Target: 16S rRNA aminocarboxypropyltransferase, from the TACK group
Target sequence: MDPVQLFVLHLHQCDPRKCTSLKLKRFGLVRLVGSPRRLPGGAIILTPFSRRVLNPSDRVTAVRRGIVAVDCSWNEIEVLRSLRLRGFGRRLPLLFAANPINYAKPHKLSTVEAFAAALYILGFEELADRLLSLFKWGPHFVSLNERLLSLYAKAKSESEVVDAERQIVRELLGG
Starting binder sequence: QKLTIEQLFTIFFSVFLRSEDPEEAEENLSELIKLYAENGGDAKKLIKELAEKAKEEIKEGEFIPPLKEFLKIIKRLA

The predicted pose of the binder on its target:
């Protein structure tokens, strides 16, 4: 029994070479749903538009209700912003993509990377590793972000994740 | 230690996305540009490169409305 249930709101036809959600579904690691109505109420919803950052205090909610990733086209992102999904929206803190299409772009984490990041921050490293192992480049996501994931996972609150993120940005820009 | 334009864009766009409104975003991005310049970076060149990268990302078709707002703010900082 996996400790956290994973759902993908899948709103577009995706290129199979780019869409990690389809592979995750094929291996029974996520449930794809085609409409917001089919999502579990009260879940953690990964979205770049939330002002709330994912942090370890979200673990209880994730265990009880699951985690939702949204996999939609850019034309549908504004519709999702205007829609009120039932659940708790969370953005991921600064992390760098390892997937070859969007290397080093945090706003372009693949679905598997978004789930793996969330799971690492919430303390479910084994499940995160299982998801990433399906992709040749997947384990590199962890090594690329090792210090960042460790700092975020050790945080005791949302504000501590924000502080860690802020410090990382200052270090990267300041040398 | 030198960040690529991809990494710089990533940092700047992330700060933009977490800002509450356009005024806060402009303040936050201006502070990042100042920090970059204080560490020897060319602020005018960075602003130009961030704007060009935002235009490229818009053509790729993700985050278009946020990218358009980001581009507008970056141009104001020039």
């Amino acid at each position: 029994m996996d400790p956290v249930q994973l759902f993908v709101l899948h709103l577009h036809q995706c290129d199979p070479r780019k869409c990690t959600s389809l592979k995750l579904k094929r291996f029974g690691l996520v449930r794809l749903v085609g409409s917001p109505r089919r999502l579990p109420g009260g879940a953690i919803i990964l979205t770049p538009f939330s002002r709330r950052v994912l942090n370890p205090s979200d673990r209880v909610t994730a265990v009880r209700r699951g985690i939702v990733a949204v996999d939609c086209s850019w034309n549908e992102i504004e519709v999702l912003r205007s829609l009120r999904l039932r659940g708790f929206g969370r953005r991921l803190p600064l992390l760098f993509a390892a997937n070859p299409i969007n290397y080093a772009k945090p706003h372009k984490l693949s679905t598997v990377e978004a789930f793996a990041a969330a799971l690492y921050i919430l303390g479910f490293e084994e499940l995160a590793d299982r998801l990433l192992s399906l992709f040749k480049w997947g384990p590199h996501f962890v090594s690329l972000n090792e210090r960042l994931l460790s700092l975020y996972a050790k945080a005791k609150s949302e504000s501590e994740v924000v502080d860690a993120e802020r410090q990382i940005v200052r270090e990267l820009l300041g040398g | 230690q030198k960040l690529t334009i991809e990494q710089l864009f990533t940092i700047f766009f992330s700060v933009f996305l977490r800002s509450e409104d356009p005024e806060e975003a402009e303040e936050n991005l201006s502070e990042l540009i100042k920090l970059y310049a204080e560490n020897g970076g060319d602020a005018k060149k960075l602003i130009k490169e961030l704007a060009e990268k935002a235009k490229e990302e818009i053509k790729e078709g993700e985050f278009i409305p946020p990218l358009k707002e980001f581009l507008k703010i970056i141009k104001r900082l020039a």

The structures here, and every change in binding described, were computed; none was measured at the bench.

### Design 1: L35F

This swap, in the binder's helix 2, scored far above the starting design and was carried forward. L35 had rested against the target's R170 and L173. F35 kept both and added G174, while nearby the binder's F12 reached L173 and L32 reached V169. The likely reason is size: the larger, aromatic phenylalanine can cover more of this largely greasy surface than leucine can.

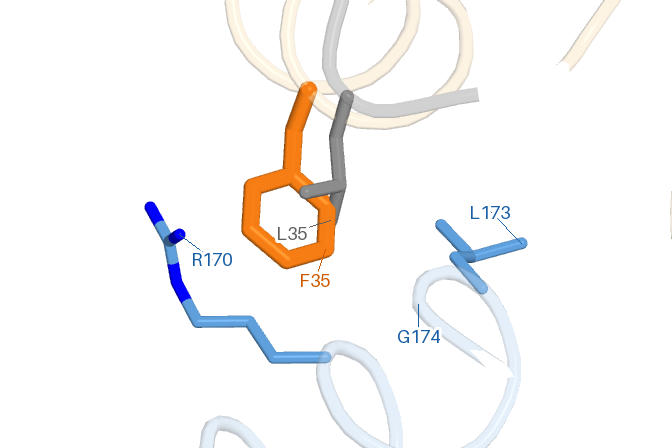
Close-up of L35F, with the old side chain in gray, the new one in orange and the target's R170, L173 and G174 in blue. Here and below, any dashes link polar atoms that lie close in one sampled model; the description keeps to bonds found in a majority of the models.

### Design 2: R18I

This single swap near the end of helix 1 scored far below the incumbent, so R18 stayed. R18 sat between two target residues of opposite charge: it formed a salt bridge with E165 but also lay close to R91, a like charge. I18 still packed against R91 but had nothing to offer E165. The lost salt bridge probably cost more than was gained by removing the like charge.

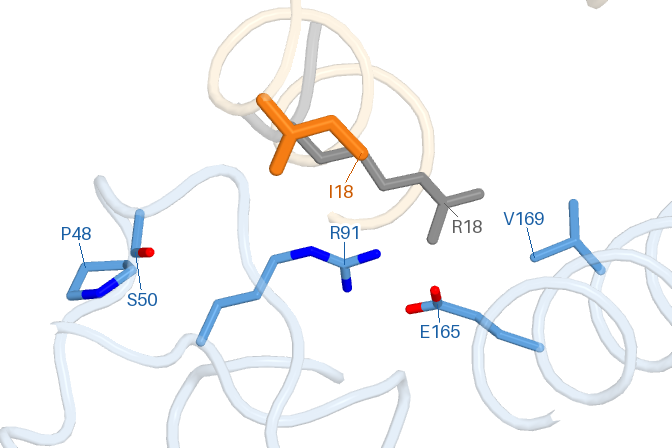
Close-up of R18I beside the target's P48, S50, R91, E165 and V169.

### Design 3: F9I + L32V + E60A + E62D

Together these swaps were strongly disfavored by the calculation, and none was kept. On helix 1, F9 had packed on the target's H107, and I9 held no lasting contact. On helix 2, L32 had touched V169 and L173, whereas the shorter V32 only grazed L173. On helix 3, A60 lost E60's salt bridge with K108. In the loop that follows, D62 gained a salt bridge with that same lysine, but the backbone hydrogen bonds from G61 and I64 to N75 disappeared. Lost greasy contact may explain much of the drop, though the four swaps can't be separated.

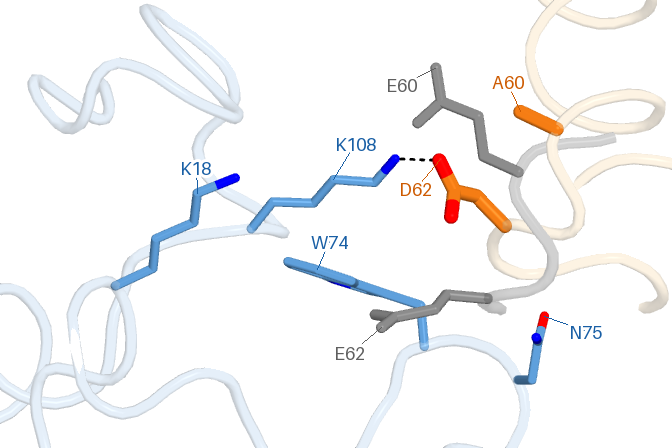
Close-up of E62D and E60A near the target's K18, W74, N75 and K108.

### Design 4: F12H + E20W + G61D + I64A

This set scored far below the incumbent and was dropped. F12, on helix 1, had packed on the target's L173, which H12 hardly reached. In the loop after helix 1, W20 still lay on R51 but without E20's backbone hydrogen bond. D61 formed a salt bridge with K108, while the backbone hydrogen bonds from positions 61 and 64 to N75 were lost. A64, at the start of helix 4, moved to W74. E57 and E60 also let go of K108. One plausible factor is that histidine, more polar than phenylalanine, suits the greasy L173 less well.

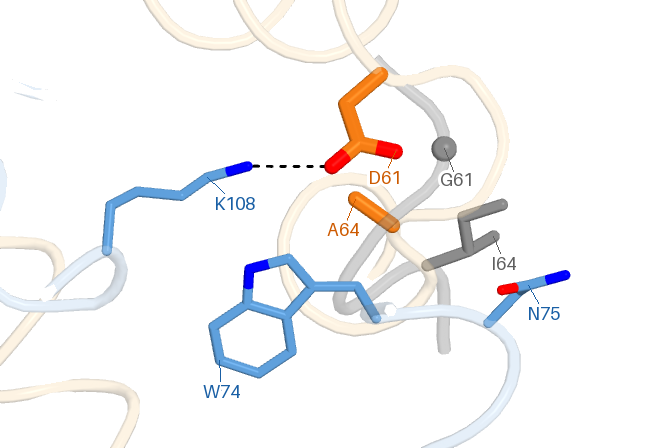
Close-up of G61D and I64A near the target's W74, N75 and K108.

### Design 5: L3I + E20D + Y36N + I64V

The modelled interaction became much weaker, and the incumbent stood. Before the swaps, L3 at the start of the binder packed on the target's L172, E20 lay on R51 and bonded to it through its backbone, Y36 on helix 2 only brushed L173, and I64 held N75. With all four changed, the model no longer placed the binder reliably, so there are no new contacts to compare. Most of these swaps are mild, and the contacts don't explain so large a fall.

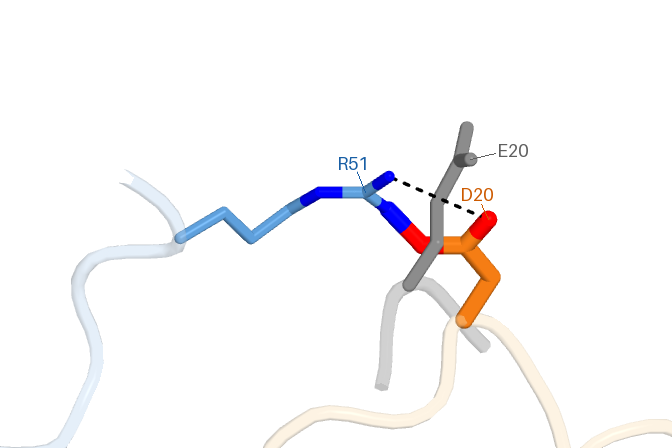
Close-up of E20D beside the target's R51.

### Design 6: E57A

This swap on helix 3 scored far above the incumbent and was carried forward. That is surprising at first, because E57 had formed salt bridges with the target's K105 and K108, and A57 only skimmed A104 and H107. E60 lost its salt bridge with K108 as well. In exchange, T10 on helix 1 now packed on F96, and its side chain hydrogen-bonded to the backbone of P106, while E6 packed on P106. The smaller alanine may have let the binder settle differently, but the contacts don't fully account for the size of the gain.

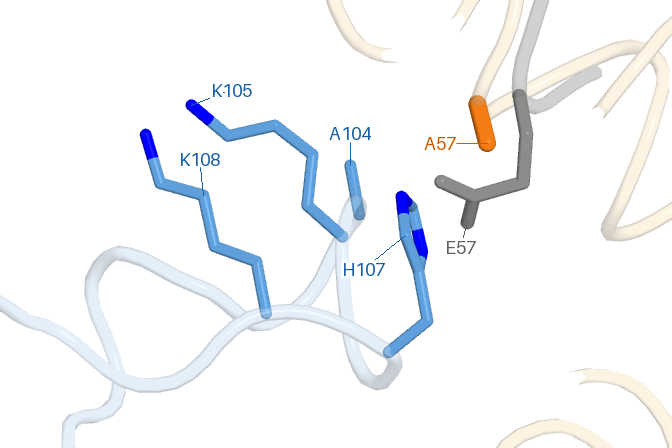
Close-up of E57A near the target's A104, K105, H107 and K108.

### Design 7: L32I + F35S + G61S + F63L

This group was strongly disfavored by the calculation, and the incumbent was unchanged. On helix 2, I32 kept L173 but lost V169, and S35 barely met L173 where F35 had covered R170, L173 and G174. In the loop before helix 4, S61 lost a faint touch on N75, and L63 traded P48 and F49 for W74 while keeping H107. Serine, small and polar, is a poor stand-in for phenylalanine on a greasy patch, which may be a large part of the loss.

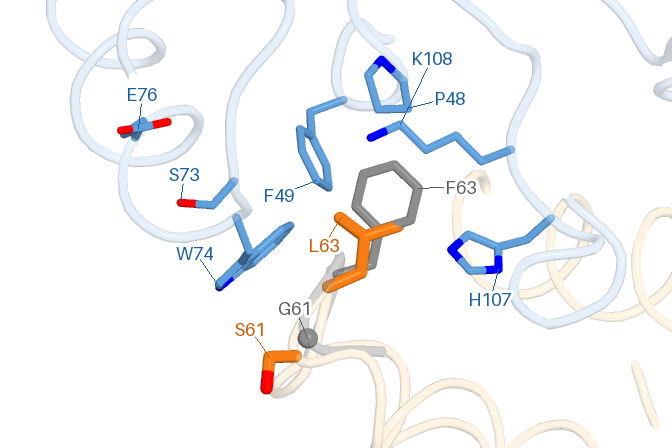
Close-up of F63L and G61S near the target's P48, F49, S73, W74, E76, H107 and K108.

### Design 8: R18L

Tested alone on the newer incumbent, this swap scored far below it, so R18 stayed again. R18 had held the target's E165 by a salt bridge and R51 by a backbone hydrogen bond, while lying against R91. With L18, the model found no dependable placement. Leucine, like the isoleucine of design 2, carries no charge to pair with E165, and that is the likeliest cause.

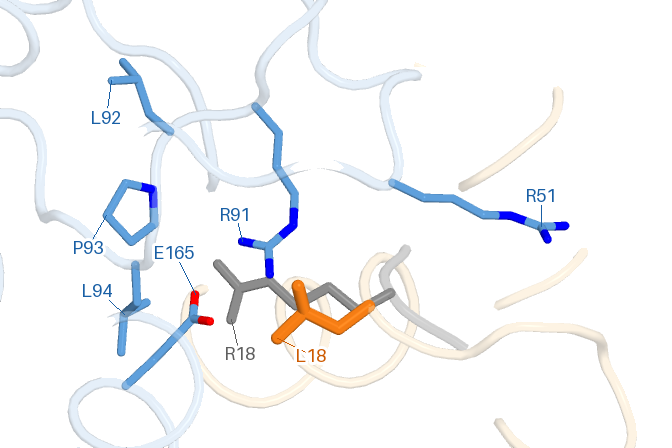
Close-up of R18L near the target's R51, R91, L92, P93, L94 and E165.

### Design 9: E62D

This loop swap left the score essentially level, and E62 was retained. E62 had formed salt bridges with the target's K105 and K108. The shorter D62 kept only the one with K108, but its side chain added hydrogen bonds to S73 and to the backbone of W74. The two acids probably balance out because both put a negative charge beside the lysines.

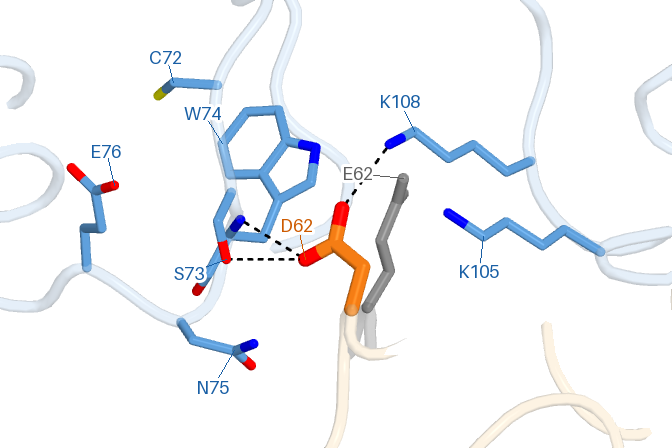
Close-up of E62D near the target's C72, S73, W74, N75, E76, K105 and K108.

### Design 10: L32K + F35M + E62R + F63Y

The score fell far below the incumbent's, and all four swaps were discarded. On helix 2, K32 and M35 touched the same target residues as L32 and F35 had. In the loop, Y63 stayed on P48 and H107 but left F49. The clearest change was at position 62, where E62's salt bridges with K105 and K108 gave way to a glancing touch on K108. An arginine there faces lysines of its own charge, a probable contributor to the loss.

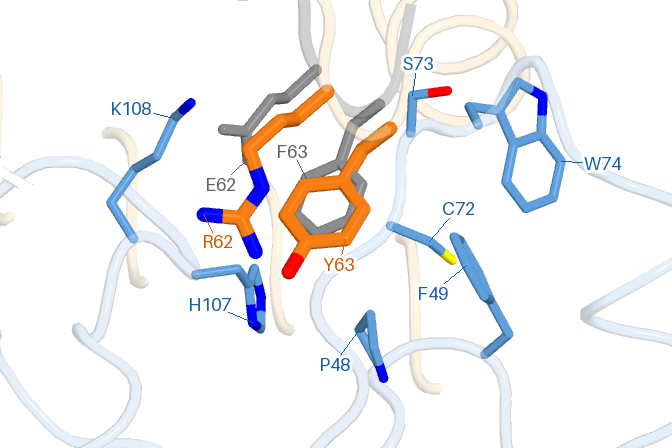
Close-up of F63Y and E62R near the target's P48, F49, C72, S73, W74, H107 and K108.

### Design 11: F9A + T10L + F35M + E62Q

This combination also scored far below the incumbent and was not kept. On helix 1, A9 lost F9's packing on the target's P106 and H107. L10 gave up F96 and the hydrogen bond to P106's backbone, leaning instead on K105, P106 and K108. M35 let go of G174, and the uncharged Q62 lost both lysine salt bridges. The whole binder shifted, and Q7 moved from F96 to P106. Losing the charge at 62 and the aromatic ring at 9 may both have mattered, but neither was tested alone.

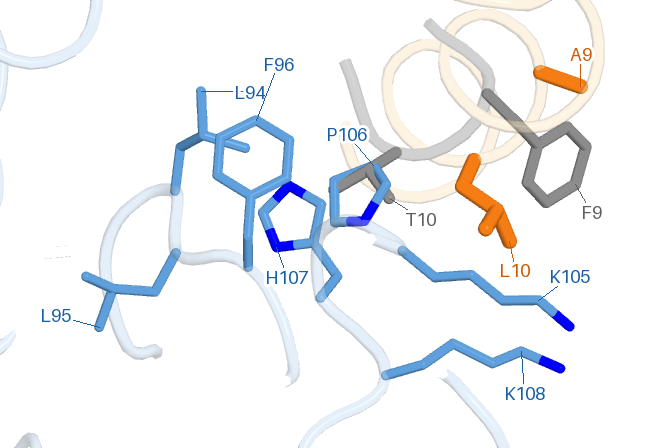
Close-up of T10L and F9A near the target's L94, L95, F96, K105, P106, H107 and K108.

### Design 12: Q7M + L17G + E20A + E62F

The calculation strongly disfavored this set, and the incumbent held. Q7 had packed on the target's F96 from helix 1, L17 near the end of that helix had lightly touched F49 and R51, E20 had brushed R51, and E62 had bridged K105 and K108. After the swaps the model gave no trustworthy placement. Phenylalanine at 62 can't pair with the lysines, which may be part of the reason.

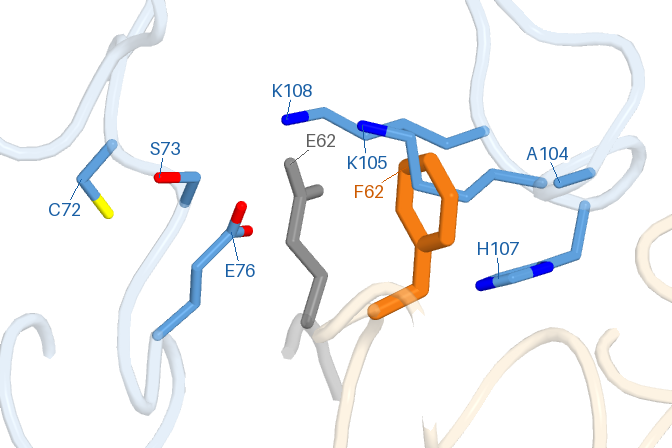
Close-up of E62F, laid onto the earlier design's pose, near the target's C72, S73, E76, A104, K105, H107 and K108.

### Design 13: S14H + L17M + R18I + F63M

This set scored above the incumbent, a plain gain, and all four swaps were carried forward. On helix 1, S14 had barely touched the target's L94. H14 packed on P93 and L94, and its side chain hydrogen-bonded to L94's backbone and to E165. M17 settled on F49. I18 kept R91 but lost the salt bridge with E165, and in the loop M63 exchanged P48, F49 and H107 for W74. R18I had failed alone in design 2. Here H14's new bond to E165 may have made up for the missing arginine, though the swaps were never separated.

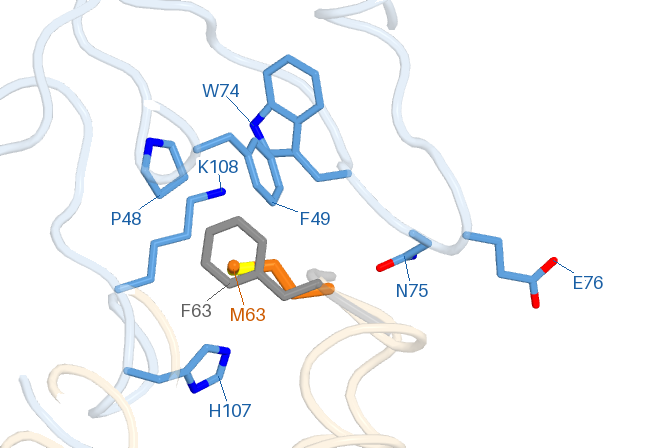
Close-up of F63M near the target's P48, F49, W74, N75, E76, H107 and K108.

### Design 14: M63E

This swap made no real difference to the score, so M63 stayed. Both side chains packed on the target's W74, and E63 added a hydrogen bond to H107. The similar result may reflect that shared contact with W74.

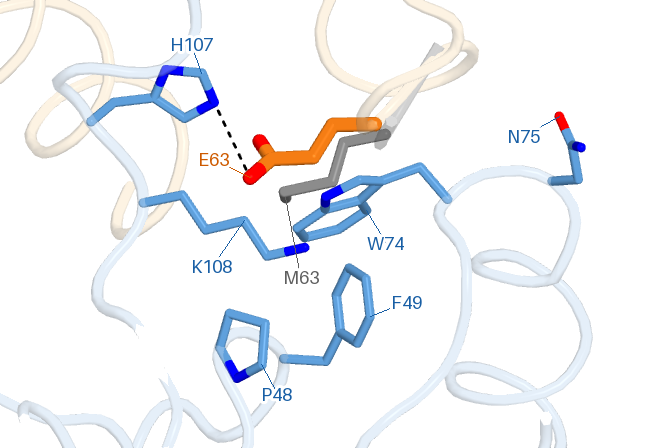
Close-up of M63E near the target's P48, F49, W74, N75, H107 and K108.

### Design 15: E60Q

The score again hardly moved, and E60 was kept. On helix 3, E60 packed on the target's K105, and so did Q60, which is nearly the same size. With no salt bridge from E60 in this incumbent, its charge probably counted for little.

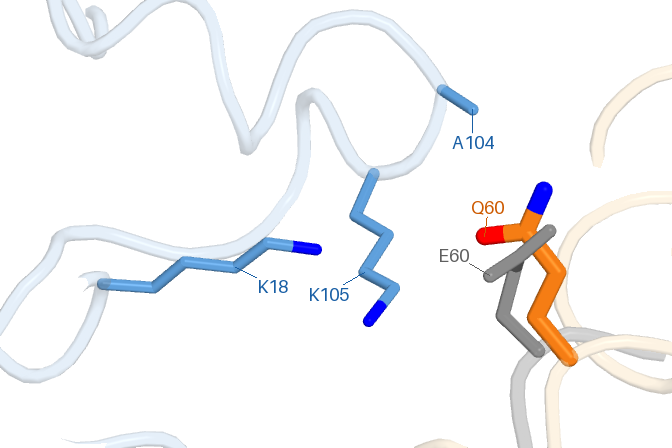
Close-up of E60Q near the target's K18, A104 and K105.

### Design 16: E62D

Retested on the newer incumbent, this swap once more came out about even, and E62 remained. Both acids formed a salt bridge with the target's K108, and D62 added a side-chain hydrogen bond to W74's backbone. As before, the shared negative charge is the likely reason.

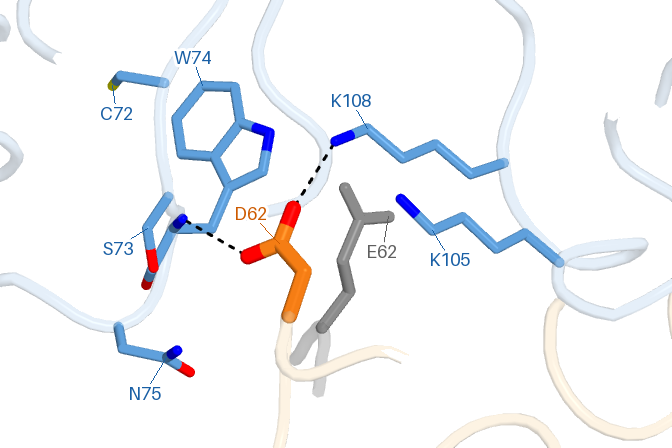
Close-up of E62D near the target's C72, S73, W74, N75, K105 and K108.

### Design 17: Q7A + I11N + E20R + K53G

The modelled interaction became far weaker, and the incumbent was left as it was. On helix 1, I11 had sat among the target's L94, F96, V169, L172 and L173, with Q7 on F96. E20 had lain on R51, and K53 on helix 3 had only grazed P106. The changed binder had no reliable placement. Polar asparagine is a poor match for such greasy surroundings, and R20 would bring a like charge to R51. Either may have contributed.

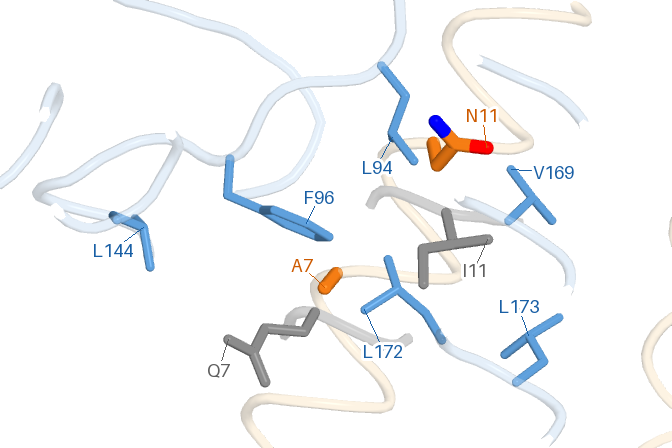
Close-up of I11N and Q7A, laid onto the earlier design's pose, near the target's L94, F96, L144, V169, L172 and L173.

### The best design overall

The best design was number 13, which carries L35F, E57A, S14H, L17M, R18I and F63M. It scored far above the starting design.

Final binder sequence: QKLTIEQLFTIFFHVFMISEDPEEAEENLSELIKFYAENGGDAKKLIKELAEKAKEAIKEGEMIPPLKEFLKIIKRLA

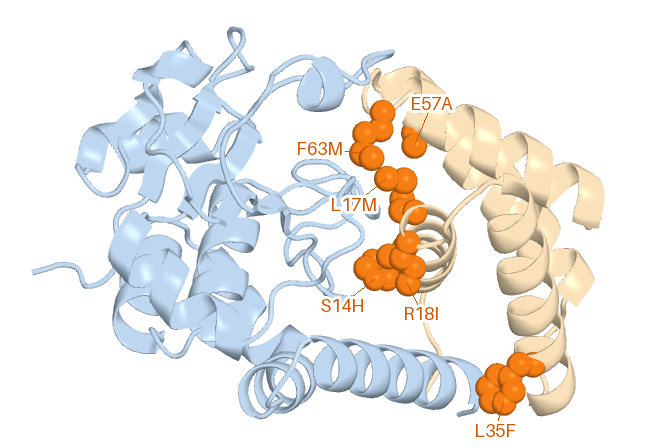
The whole final complex, with the target in pale blue, the binder in pale orange and the side chains that differ from the start as orange spheres.

### What this target wants from a binder

The predictions favor a greasy core built from helices 1 and 2, set against the target's L94, F96, V169, L172 and L173. I11, F12, L32 and F35 carry it. The best-supported choice is phenylalanine at 35, which beat leucine in a direct comparison. Serine and methionine there appeared only in losing groups, as did every replacement tried at 11, 12 and 32, so those positions are best left large and greasy, with less certainty. F9, against P106 and H107, belongs with them: isoleucine and alanine both lost its contact, again in mixed sets.

The target's E165 wants a partner. Arginine at 18 can supply it, and replacing that arginine alone was strongly disfavored twice. Isoleucine at 18 was accepted only alongside H14, which also reaches E165.

Near K105 and K108, an acid at 62 is favored, and glutamate and aspartate serve equally well. Arginine, glutamine and phenylalanine there came only in losing groups. More negative charge is not always better, though: alanine beat glutamate at 57, and glutamine matched glutamate at 60. Position 63 looks tolerant, since methionine and glutamate scored alike.

The predictions advise against small or polar side chains in the greasy core, positive charge facing the lysines, and removal of E165's partner without a replacement.